The target is a bacterial heme-binding protein, or possibly one domain of it. The binding site spans a largely nonpolar set of strands and their neighboring loops, bordered by a helix rich in glutamates.

Target sequence: MEENRMILTDELCDKLCTAALEKSRELGVDVSFAVCDEHGLPRVYRRFGEALVLSITLVAGGYPLFYQGKIAGGIGVGGGTEEEDCAIAEYVVSVFEKLTK

The binder is a nanobody that reaches this site with its three variable loops, CDR1, CDR2 and CDR3, and part of its framework.

Starting sequence: QVKLEESGGGLVQAGGSLRLSCAASERTFSKGFMAWFRQAPGAEREFVAVISRSGRYIYYADSVKGRFTISRDNAKVTVYLQMNNLKREDTAVYFCAVILFFADGGLMFMQMYWGQGTQVTVSS

Modelled complex:
Amino acid sequence: MEENRMILTDELCDKLCTAALEKSRELGVDVSFAVCDEHGLPRVYRRFGEALVLSITLVAGGYPLFYQGKIAGGIGVGGGTEEEDCAIAEYVVSVFEKLTK
Amino acid sequence: QVKLEESGGGLVQAGGSLRLSCAASERTFSKGFMAWFRQAPGAEREFVAVISRSGRYIYYADSVKGRFTISRDNAKVTVYLQMNNLKREDTAVYFCAVILFFADGGLMFMQMYWGQGTQVTVSS
């Protein structure tokens, strides 16, 4: 790799977690939030409040993150309705885009 | 077995248009993000466009914004790329991709699935 740069730093991951929590509180729903790196490997898992713990399943609230023409990683939200999970995920993506522009 | 099949590539003059299609053979691919990437000779594969399952979230690389339009038809499990005002710099192999997210307990994984690519060549 020409650049040994980690865009999804621990600090950025913390900010994304905070964004997910803020949106979940706005919607009044407890969710679980996750971040994976560009290899699809886990970086963060947070279960907020009493969010349901899920078995193996497709994550409707899963969104890729892009930076400078490449996959930078992904996030996932689960535990609310599909619409709530996606709304939280989209907000978190918007925060990522603002913080990495 | 091939899971994603691109079509619609070819030779086009600069300023022209092409429409790419990519059909998925797996019904579950309709539940993921669908995307286009491209790779020019000697370069790394680069992101072009992505569209969410619902079509509400769409994101473009800066180099194609305003010229390319991504869309999808979930009934056909197919993603499209309308390419207008083509430039020599757009010459590349274009790859269709599907991005799925899976959770297992507290772990989340991202999985990408790729087509074999279709050549787009823009002549001056």
């Amino acid at each position: 790799m020409e650049e040994n740069r980690m865009i999804l730093t621990d600090e950025l991951c913390d900010k994304l977690c905070t964004a997910a929590l803020e949106k979940s509180r706005e919607l009044g729903v407890d969710v679980s939030f996750a971040v994976c790196d560009e290899h699809g490997l886990p970086r963060v898992y947070r279960r907020f409040g009493e969010a349901l713990v899920l078995s193996i399943t497709l994550v409707a609230g899963g969104y890729p993150l892009f930076y400078q023409g490449k996959i930078a990683g992904g996030i996932g939200v689960g535990g609310g309705t599909e619409e709530e999970d996606c709304a939280i995920a989209e907000y978190v993506v918007s925060v990522f885009e603002k913080l990495t522009k | 077995q091939v899971k994603l099949e691109e079509s619609g590539g070819g030779l086009v003059q600069a300023g022209g248009s092409l429409r790419l299609s990519c059909a998925a053979s797996e019904r579950t691919f309709s539940k993921g993000f669908m995307a286009w990437f491209r790779q020019a000779p000697g370069a790394e594969r680069e992101f072009v466009a992505v569209i969410s399952r619902s079509g509400r979230y769409i994101y473009y690389a800066d180099s194609v914004k305003g010229r390319f339009t991504i869309s999808r038809d979930n009934a056909k499990v197919t993603v499209y790329l309308q390419m207008n005002n083509l430039k020599r710099e757009d010459t590349a192999v274009y790859f269709c991709a599907v991005i799925l997210f899976f959770a297992d307990g507290g772990l989340m994984f991202m999985q990408m699935y790729w087509g074999q690519g279709t050549q787009v060549t823009v002549s001056s």

All structures and outcomes here are computed, with nothing measured at the bench. Residues are numbered sequentially along each chain, not by an antibody scheme. Each trial starts from, and is compared with, the best design so far: the current lead.

## Trial 1: Positions 50, 57 and 109

Here mutating valine 50 to tryptophan, tyrosine 57 to glycine and phenylalanine 109 to leucine keeps predicted binding steady. In CDR2, Trp50 rests on target Phe66 as valine does, while Gly57 gives up the tyrosine's contacts with target Tyr63, Val93 and Glu97. CDR3 position 109 only grazes the target either way. Gains and losses may be cancelling, and the starting design remains the current lead.

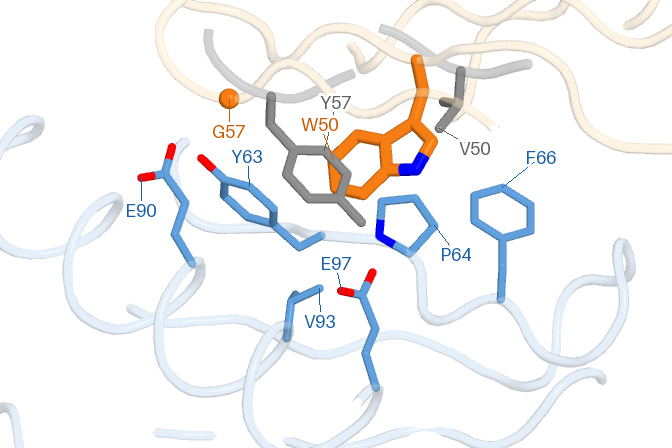
Tyrosine 57 to glycine and valine 50 to tryptophan, with old side chains gray, new ones orange, and target residues including Tyr63, Phe66 and Glu97 blue. Dashes in these pictures mark polar contacts in a single prediction; the discussion ignores those that don't recur across predictions.

## Trial 2: Position 53

The arginine 53 to lysine substitution is neutral with respect to predicted affinity. Both CDR2 side chains are positively charged and form a salt bridge with target Glu82, which probably makes them interchangeable. The current lead keeps arginine.

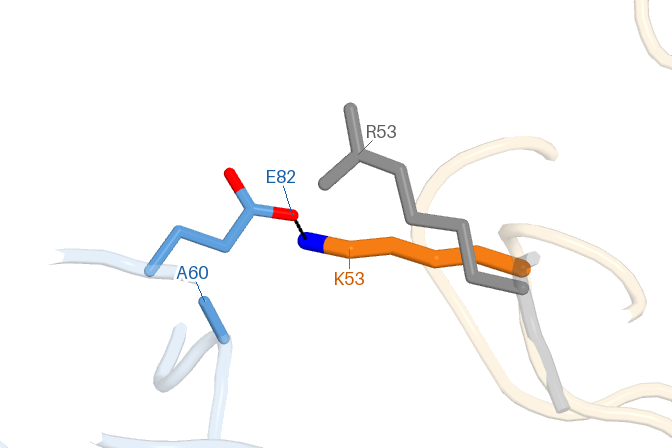
Arginine 53 to lysine, beside target Ala60 and Glu82.

## Trial 3: Position 112

After mutating methionine 112 to valine, the binder is expected to bind far tighter. This CDR3 residue lies against target Ile71 before and after. Elsewhere, binder Tyr57 picks up target Glu90 and binder Phe109 settles on target Pro42. A short, branched valine may steady the loop better than flexible methionine, but the contacts alone don't explain so large a gain. Val112 is carried forward.

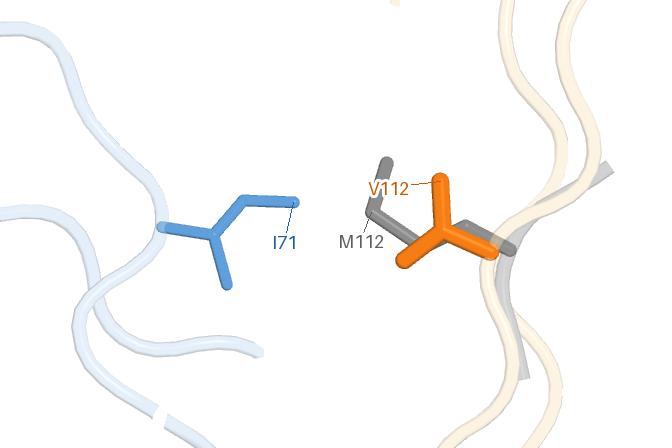
Methionine 112 to valine, beside target Ile71.

## Trial 4: Position 103

Here changing alanine 103 to phenylalanine raises predicted binding. Alanine's contribution in CDR3 is a backbone hydrogen bond to target Thr57. Phenylalanine keeps that bond and sets its ring among target Ala34, Tyr45, Leu54 and Val59, apparently filling a nonpolar pocket that a methyl group cannot reach. Phe103 joins the current lead.

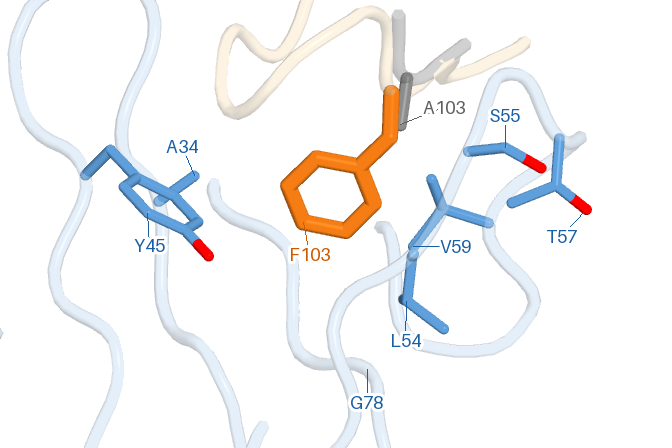
Alanine 103 to phenylalanine, among target Ala34, Tyr45, Leu54, Thr57 and Val59.

## Trial 5: Position 57

The tyrosine 57 to threonine substitution reduces modelled affinity. The CDR2 tyrosine leans on target Tyr63 and Glu90 and hydrogen-bonds to Glu97, whereas threonine only hydrogen-bonds to Glu90. Some CDR3 contacts also slip. Losing the ring's reach may matter, though glycine here carries no net cost in trial 1, where the accompanying mutations could be compensating. Tyrosine stays.

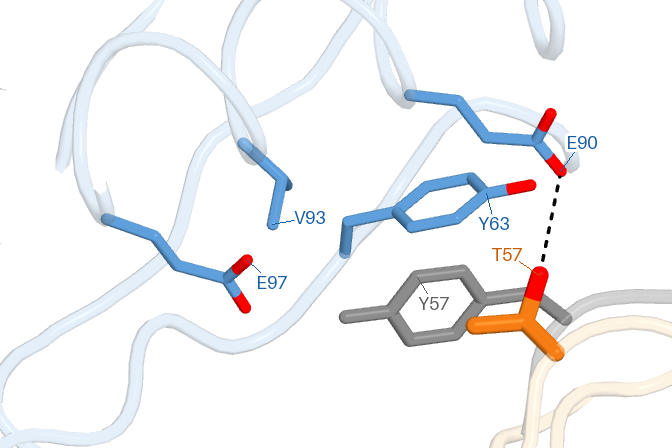
Tyrosine 57 to threonine, with target Tyr63, Glu90, Val93 and Glu97.

## Trial 6: Positions 50 and 100

After mutating valine 50 to isoleucine and leucine 100 to glutamine, the binder is predicted to bind more loosely. In CDR2, Ile50 keeps target Phe66 and adds Pro64, which binder Ile99 lets go. In CDR3, Gln100 still meets target Leu58, but a polar amide is plausibly a poorer partner for that greasy side chain. Either mutation could be responsible, and neither is kept.

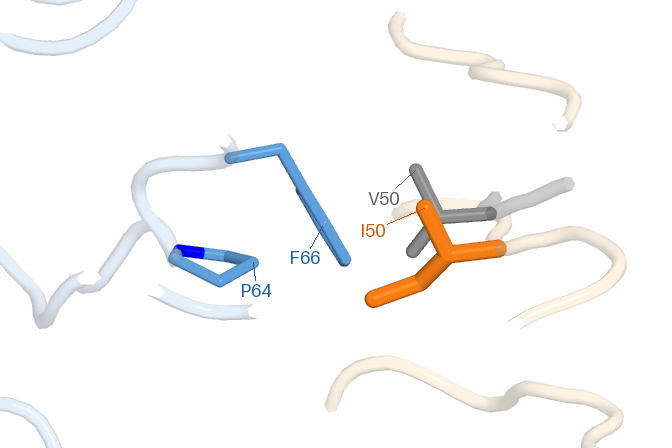
Valine 50 to isoleucine, beside target Pro64 and Phe66.

## Trial 7: Position 109

Here changing phenylalanine 109 to isoleucine leaves computed binding about level. The CDR3 ring touches target Pro42, while isoleucine finds no lasting partner. Other contacts shift in both directions, and the ring's contribution seems small. The current lead is unchanged.

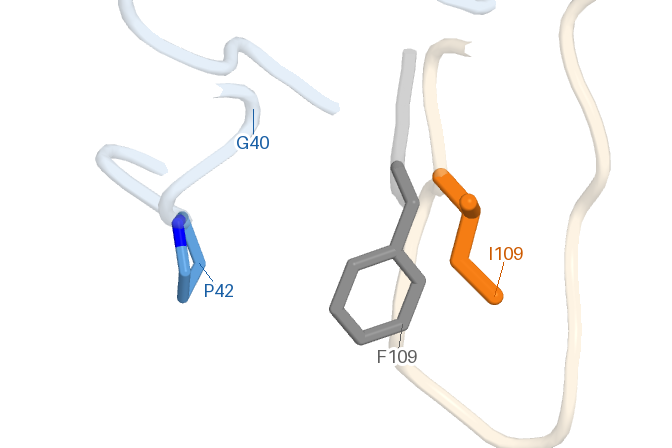
Phenylalanine 109 to isoleucine, near target Gly40 and Pro42.

## Trial 8: Positions 31 and 110

Together, the lysine 31 to tyrosine and methionine 110 to alanine substitutions reduce predicted affinity. In CDR1, Tyr31 keeps target Leu58 and adds a hydrogen bond to Glu82. In CDR3, Ala110 loses methionine's packing against target Cys36, Glu38, Gly40, Ile71 and Gly73, along with its backbone bond to Gly40. Framework contacts with target Gly69, Lys70 and Ile71 suffer too. The vacated space is the likelier cause, though the pair isn't separated. Both are dropped.

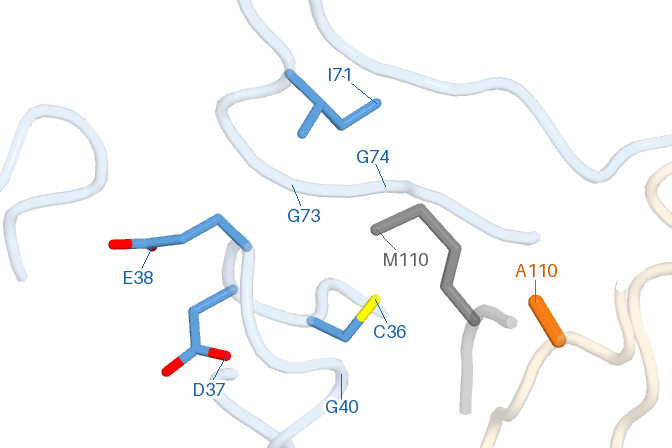
Methionine 110 to alanine, with target Cys36, Glu38, Gly40, Ile71 and Gly73.

## Trial 9: Position 33

After mutating phenylalanine 33 to proline, the binder is expected to bind tighter. The CDR1 phenylalanine lies against target Tyr63 and Pro64, while proline meets Gly62 and Pro64. Binder Thr28, Ser52 and Arg53 now reach target Leu58, Tyr63 and Ala60 respectively, although a few other contacts fade. Removing bulk may let CDR1 and CDR2 sit closer. Pro33 is carried forward.

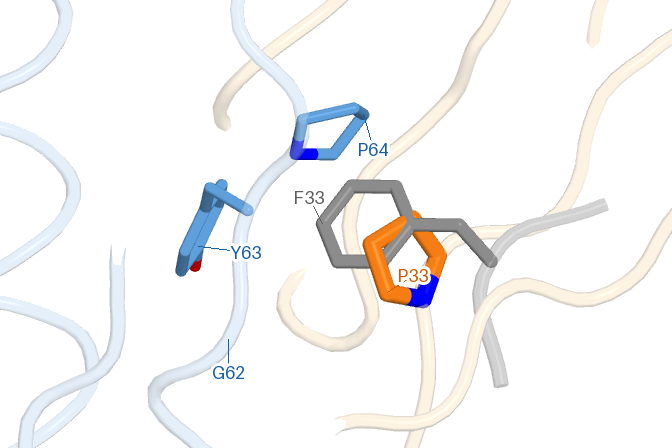
Phenylalanine 33 to proline, beside target Gly62, Tyr63 and Pro64.

## Trial 10: Position 109

Here mutating phenylalanine 109 to tyrosine keeps modelled binding steady. In the current lead this CDR3 ring has no persistent contact with the target, and adding a hydroxyl creates none. Phenylalanine stays.

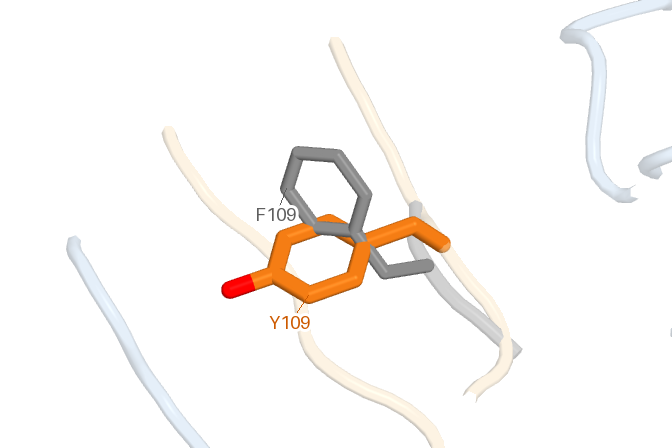
Phenylalanine 109 to tyrosine, with no target residue near enough to draw.

## Trial 11: Positions 54 and 59

The serine 54 to asparagine and tyrosine 59 to arginine substitutions together enhance predicted affinity. Both lie in CDR2. Binder Asn54 preserves serine's hydrogen bond to target Glu90, while binder Arg59 trades tyrosine's packing against target Phe66 for a salt bridge to Glu97. Backbone bonds to target Gly40 and Gly69 also return. Positive charge should suit the acidic helix, but neither mutation can be credited alone. Both enter the current lead.

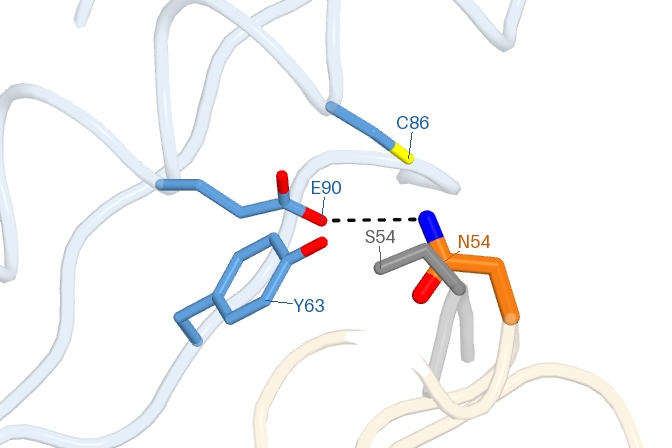
Serine 54 to asparagine, with target Tyr63, Cys86 and Glu90.

## Trial 12: Position 103

After mutating phenylalanine 103 to tryptophan, the binder is predicted to bind much as before. The larger CDR3 ring retains target Ser32, Ala34, Tyr45 and Val59 but loses Leu54, Val77 and Gly78, and the backbone bond to target Thr57 holds. The pocket seems to accept extra bulk without rewarding it, so phenylalanine stays.

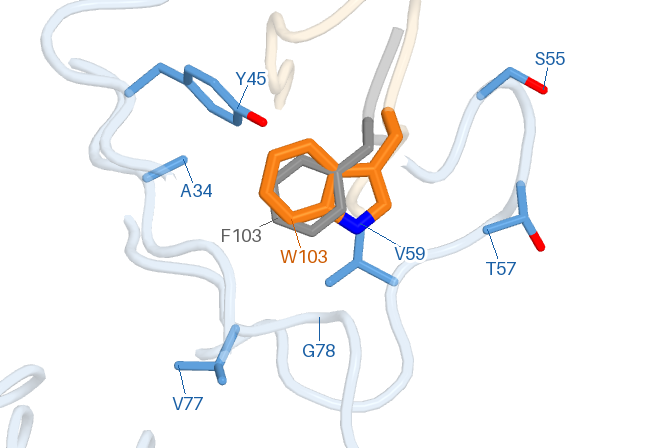
Phenylalanine 103 to tryptophan, among target Ala34, Tyr45, Val59, Val77 and Gly78.

## Trial 13: Positions 53, 102 and 107

Here mutating arginine 53 to serine, phenylalanine 102 to tyrosine and leucine 107 to alanine raises computed binding. In CDR2, Ser53 only brushes target Ala60 and gives up the salt bridge to Glu82, which binder Lys31 takes over. In CDR3, Tyr102 and Ala107 keep their respective target partners, Leu58 and Pro42. The handover may explain why arginine is dispensable, but the source of the gain is unclear. All three are carried forward.

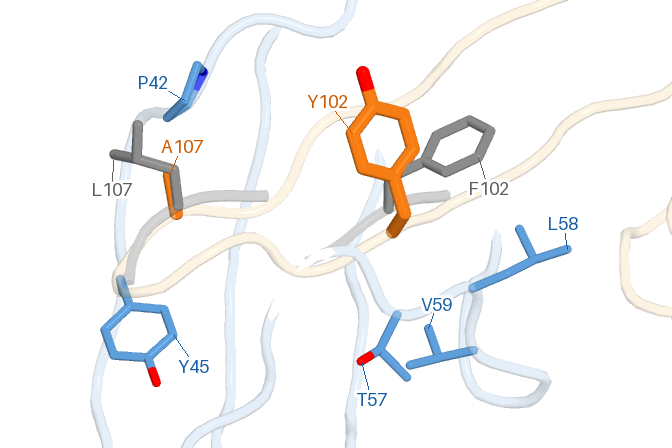
Phenylalanine 102 to tyrosine and leucine 107 to alanine, with target Pro42, Tyr45 and Leu58.

## Trial 14: Position 101

The phenylalanine 101 to leucine substitution sharply reduces predicted affinity. This CDR3 residue keeps its backbone bond to target Val59 and still touches Gly62, Tyr63 and Gly74, but no longer reaches Pro64. Binder Lys31 and Asn54 also lose their links to target Glu82 and Glu90. A flat ring probably fits this glycine-lined surface better than branched leucine, and may help position the other loops. Phenylalanine stays.

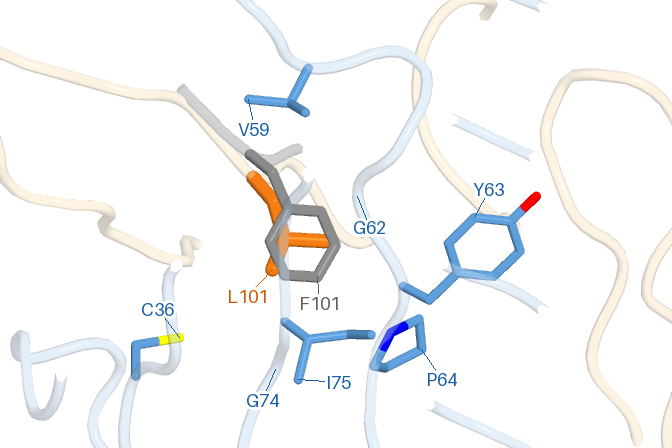
Phenylalanine 101 to leucine, among target Val59, Gly62, Tyr63, Pro64 and Gly74.

## Trial 15: Position 28

After mutating threonine 28 to phenylalanine, the binder is expected to bind about as well as before. Either CDR1 side chain rests against target Leu58, and the ring finds no additional partner. The current lead keeps threonine.

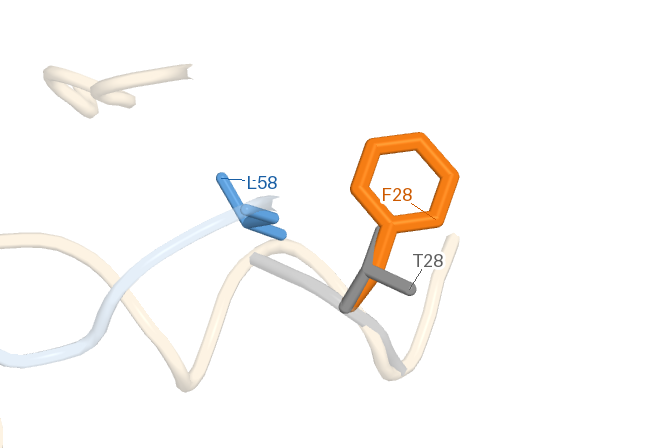
Threonine 28 to phenylalanine, beside target Leu58.

## Trial 16: Position 33

Here changing proline 33 to asparagine keeps predicted binding steady. Asparagine holds the CDR1 contact with target Pro64 and adds a hydrogen bond to the backbone of Gly62, perhaps only repaying the cost of shedding water. The tie suggests that proline's advantage over phenylalanine comes from size more than rigidity. Proline stays.

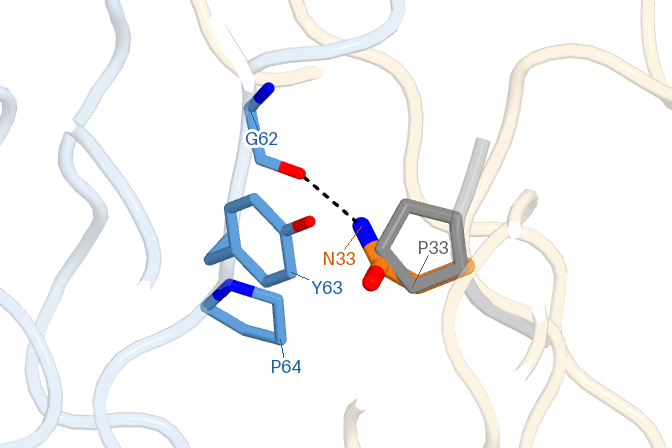
Proline 33 to asparagine, beside target Gly62, Tyr63 and Pro64.

## Trial 17: Position 100

The leucine 100 to tryptophan substitution reduces modelled affinity. This CDR3 position still touches target Leu58, but binder Thr28 no longer does. Several binder residues share that leucine, so a bulky ring may crowd its neighbors. The mutation is dropped.

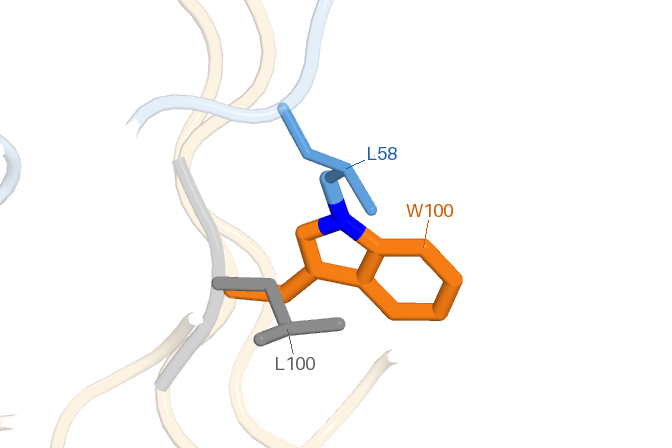
Leucine 100 to tryptophan, beside target Leu58.

## Trial 18: Positions 103 and 110

After mutating phenylalanine 103 to tyrosine and methionine 110 to isoleucine, the binder is predicted to bind far more loosely. In CDR3, Tyr103 gains a hydrogen bond to target Tyr45 but loses Ala34, Gly76, Val77 and a backbone bond to Ile56. Binder Ile110 keeps only target Cys36, letting go of Gly40, Ile71 and Gly73. A hydroxyl may sit poorly in the nonpolar pocket, and isoleucine lacks methionine's reach, but their shares of the loss are unknown. Neither is kept.

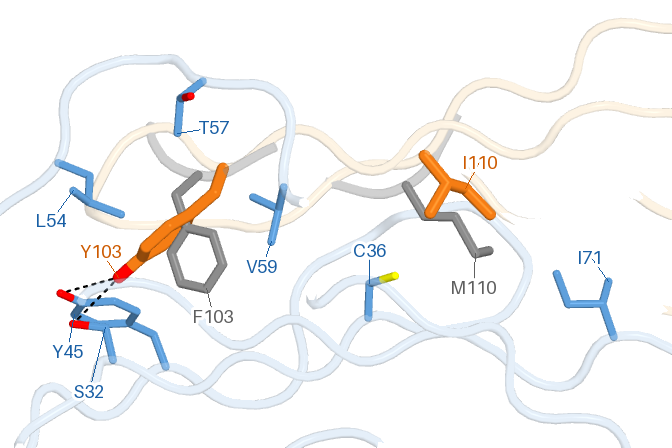
Phenylalanine 103 to tyrosine and methionine 110 to isoleucine, with target Cys36, Tyr45, Leu54, Val59 and Ile71.

## Trial 19: Position 28

Here mutating threonine 28 to tyrosine leaves computed binding about the same. Like threonine and phenylalanine, tyrosine at this CDR1 position touches only target Leu58, so a larger side chain appears to add little. Threonine stays.

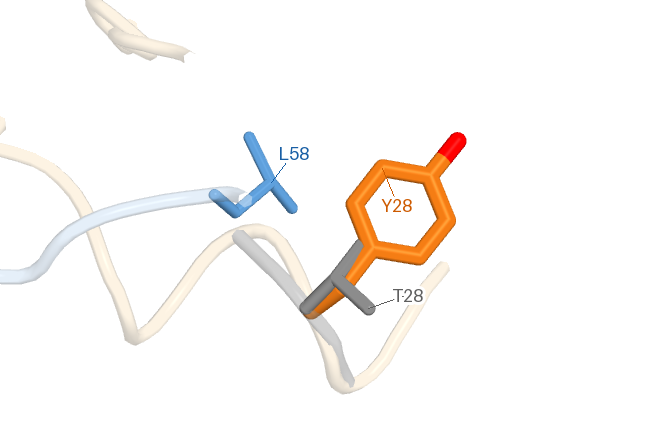
Threonine 28 to tyrosine, beside target Leu58.

## The resulting design

The best design overall comes from trial 13 and is predicted to bind far better than the start. It carries the new residues Pro33, Ser53, Asn54, Arg59, Tyr102, Phe103, Ala107 and Val112.

Final sequence: QVKLEESGGGLVQAGGSLRLSCAASERTFSKGPMAWFRQAPGAEREFVAVISSNGRYIRYADSVKGRFTISRDNAKVTVYLQMNNLKREDTAVYFCAVILFYFDGGAMFMQVYWGQGTQVTVSS

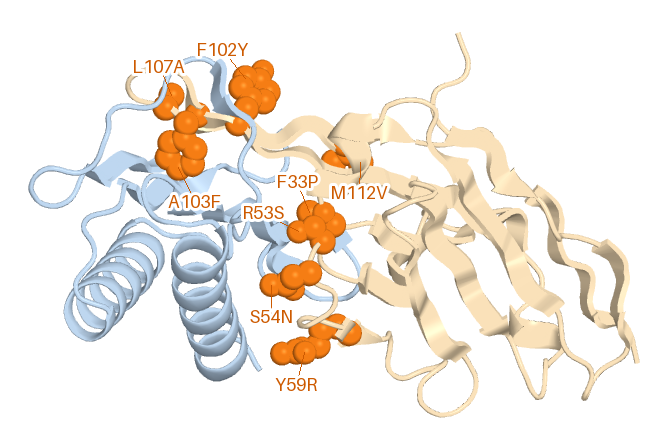
The whole final complex, with the target pale blue, the binder pale orange, and side chains that differ from the start as orange spheres.

## What this target wants

The predictions favor a CDR3 that combines backbone hydrogen bonds with well-fitted nonpolar side chains. That means phenylalanine at binder position 101, against target Gly62, Tyr63 and Pro64, and phenylalanine or tryptophan at binder position 103, in the pocket by target Ala34, Tyr45 and Val59. Long, flexible methionine appears preferred at binder position 110, though it is never changed alone, and binder Met108 covers the target's strands but goes untested. Compact residues are favored at two other binder positions: valine at 112, and proline or asparagine at 33.

Around this core, the favored designs meet the acidic helix with positive charges and hydrogen-bond donors. Binder Lys31 pairs with target Glu82, binder Asn54 and Arg56 with target Glu90, and binder Tyr57 and Arg59 with target Glu97. Binder positions 28 and 109 tolerate the replacements tried without benefiting from them.

On the binder, the predictions argue most clearly against leucine at 101, and also against tryptophan at 100 and threonine at 57. Glutamine at 100, isoleucine at 50, tyrosine at 31 or 103, and shorter side chains at 110 deserve caution, though each is seen only alongside another mutation.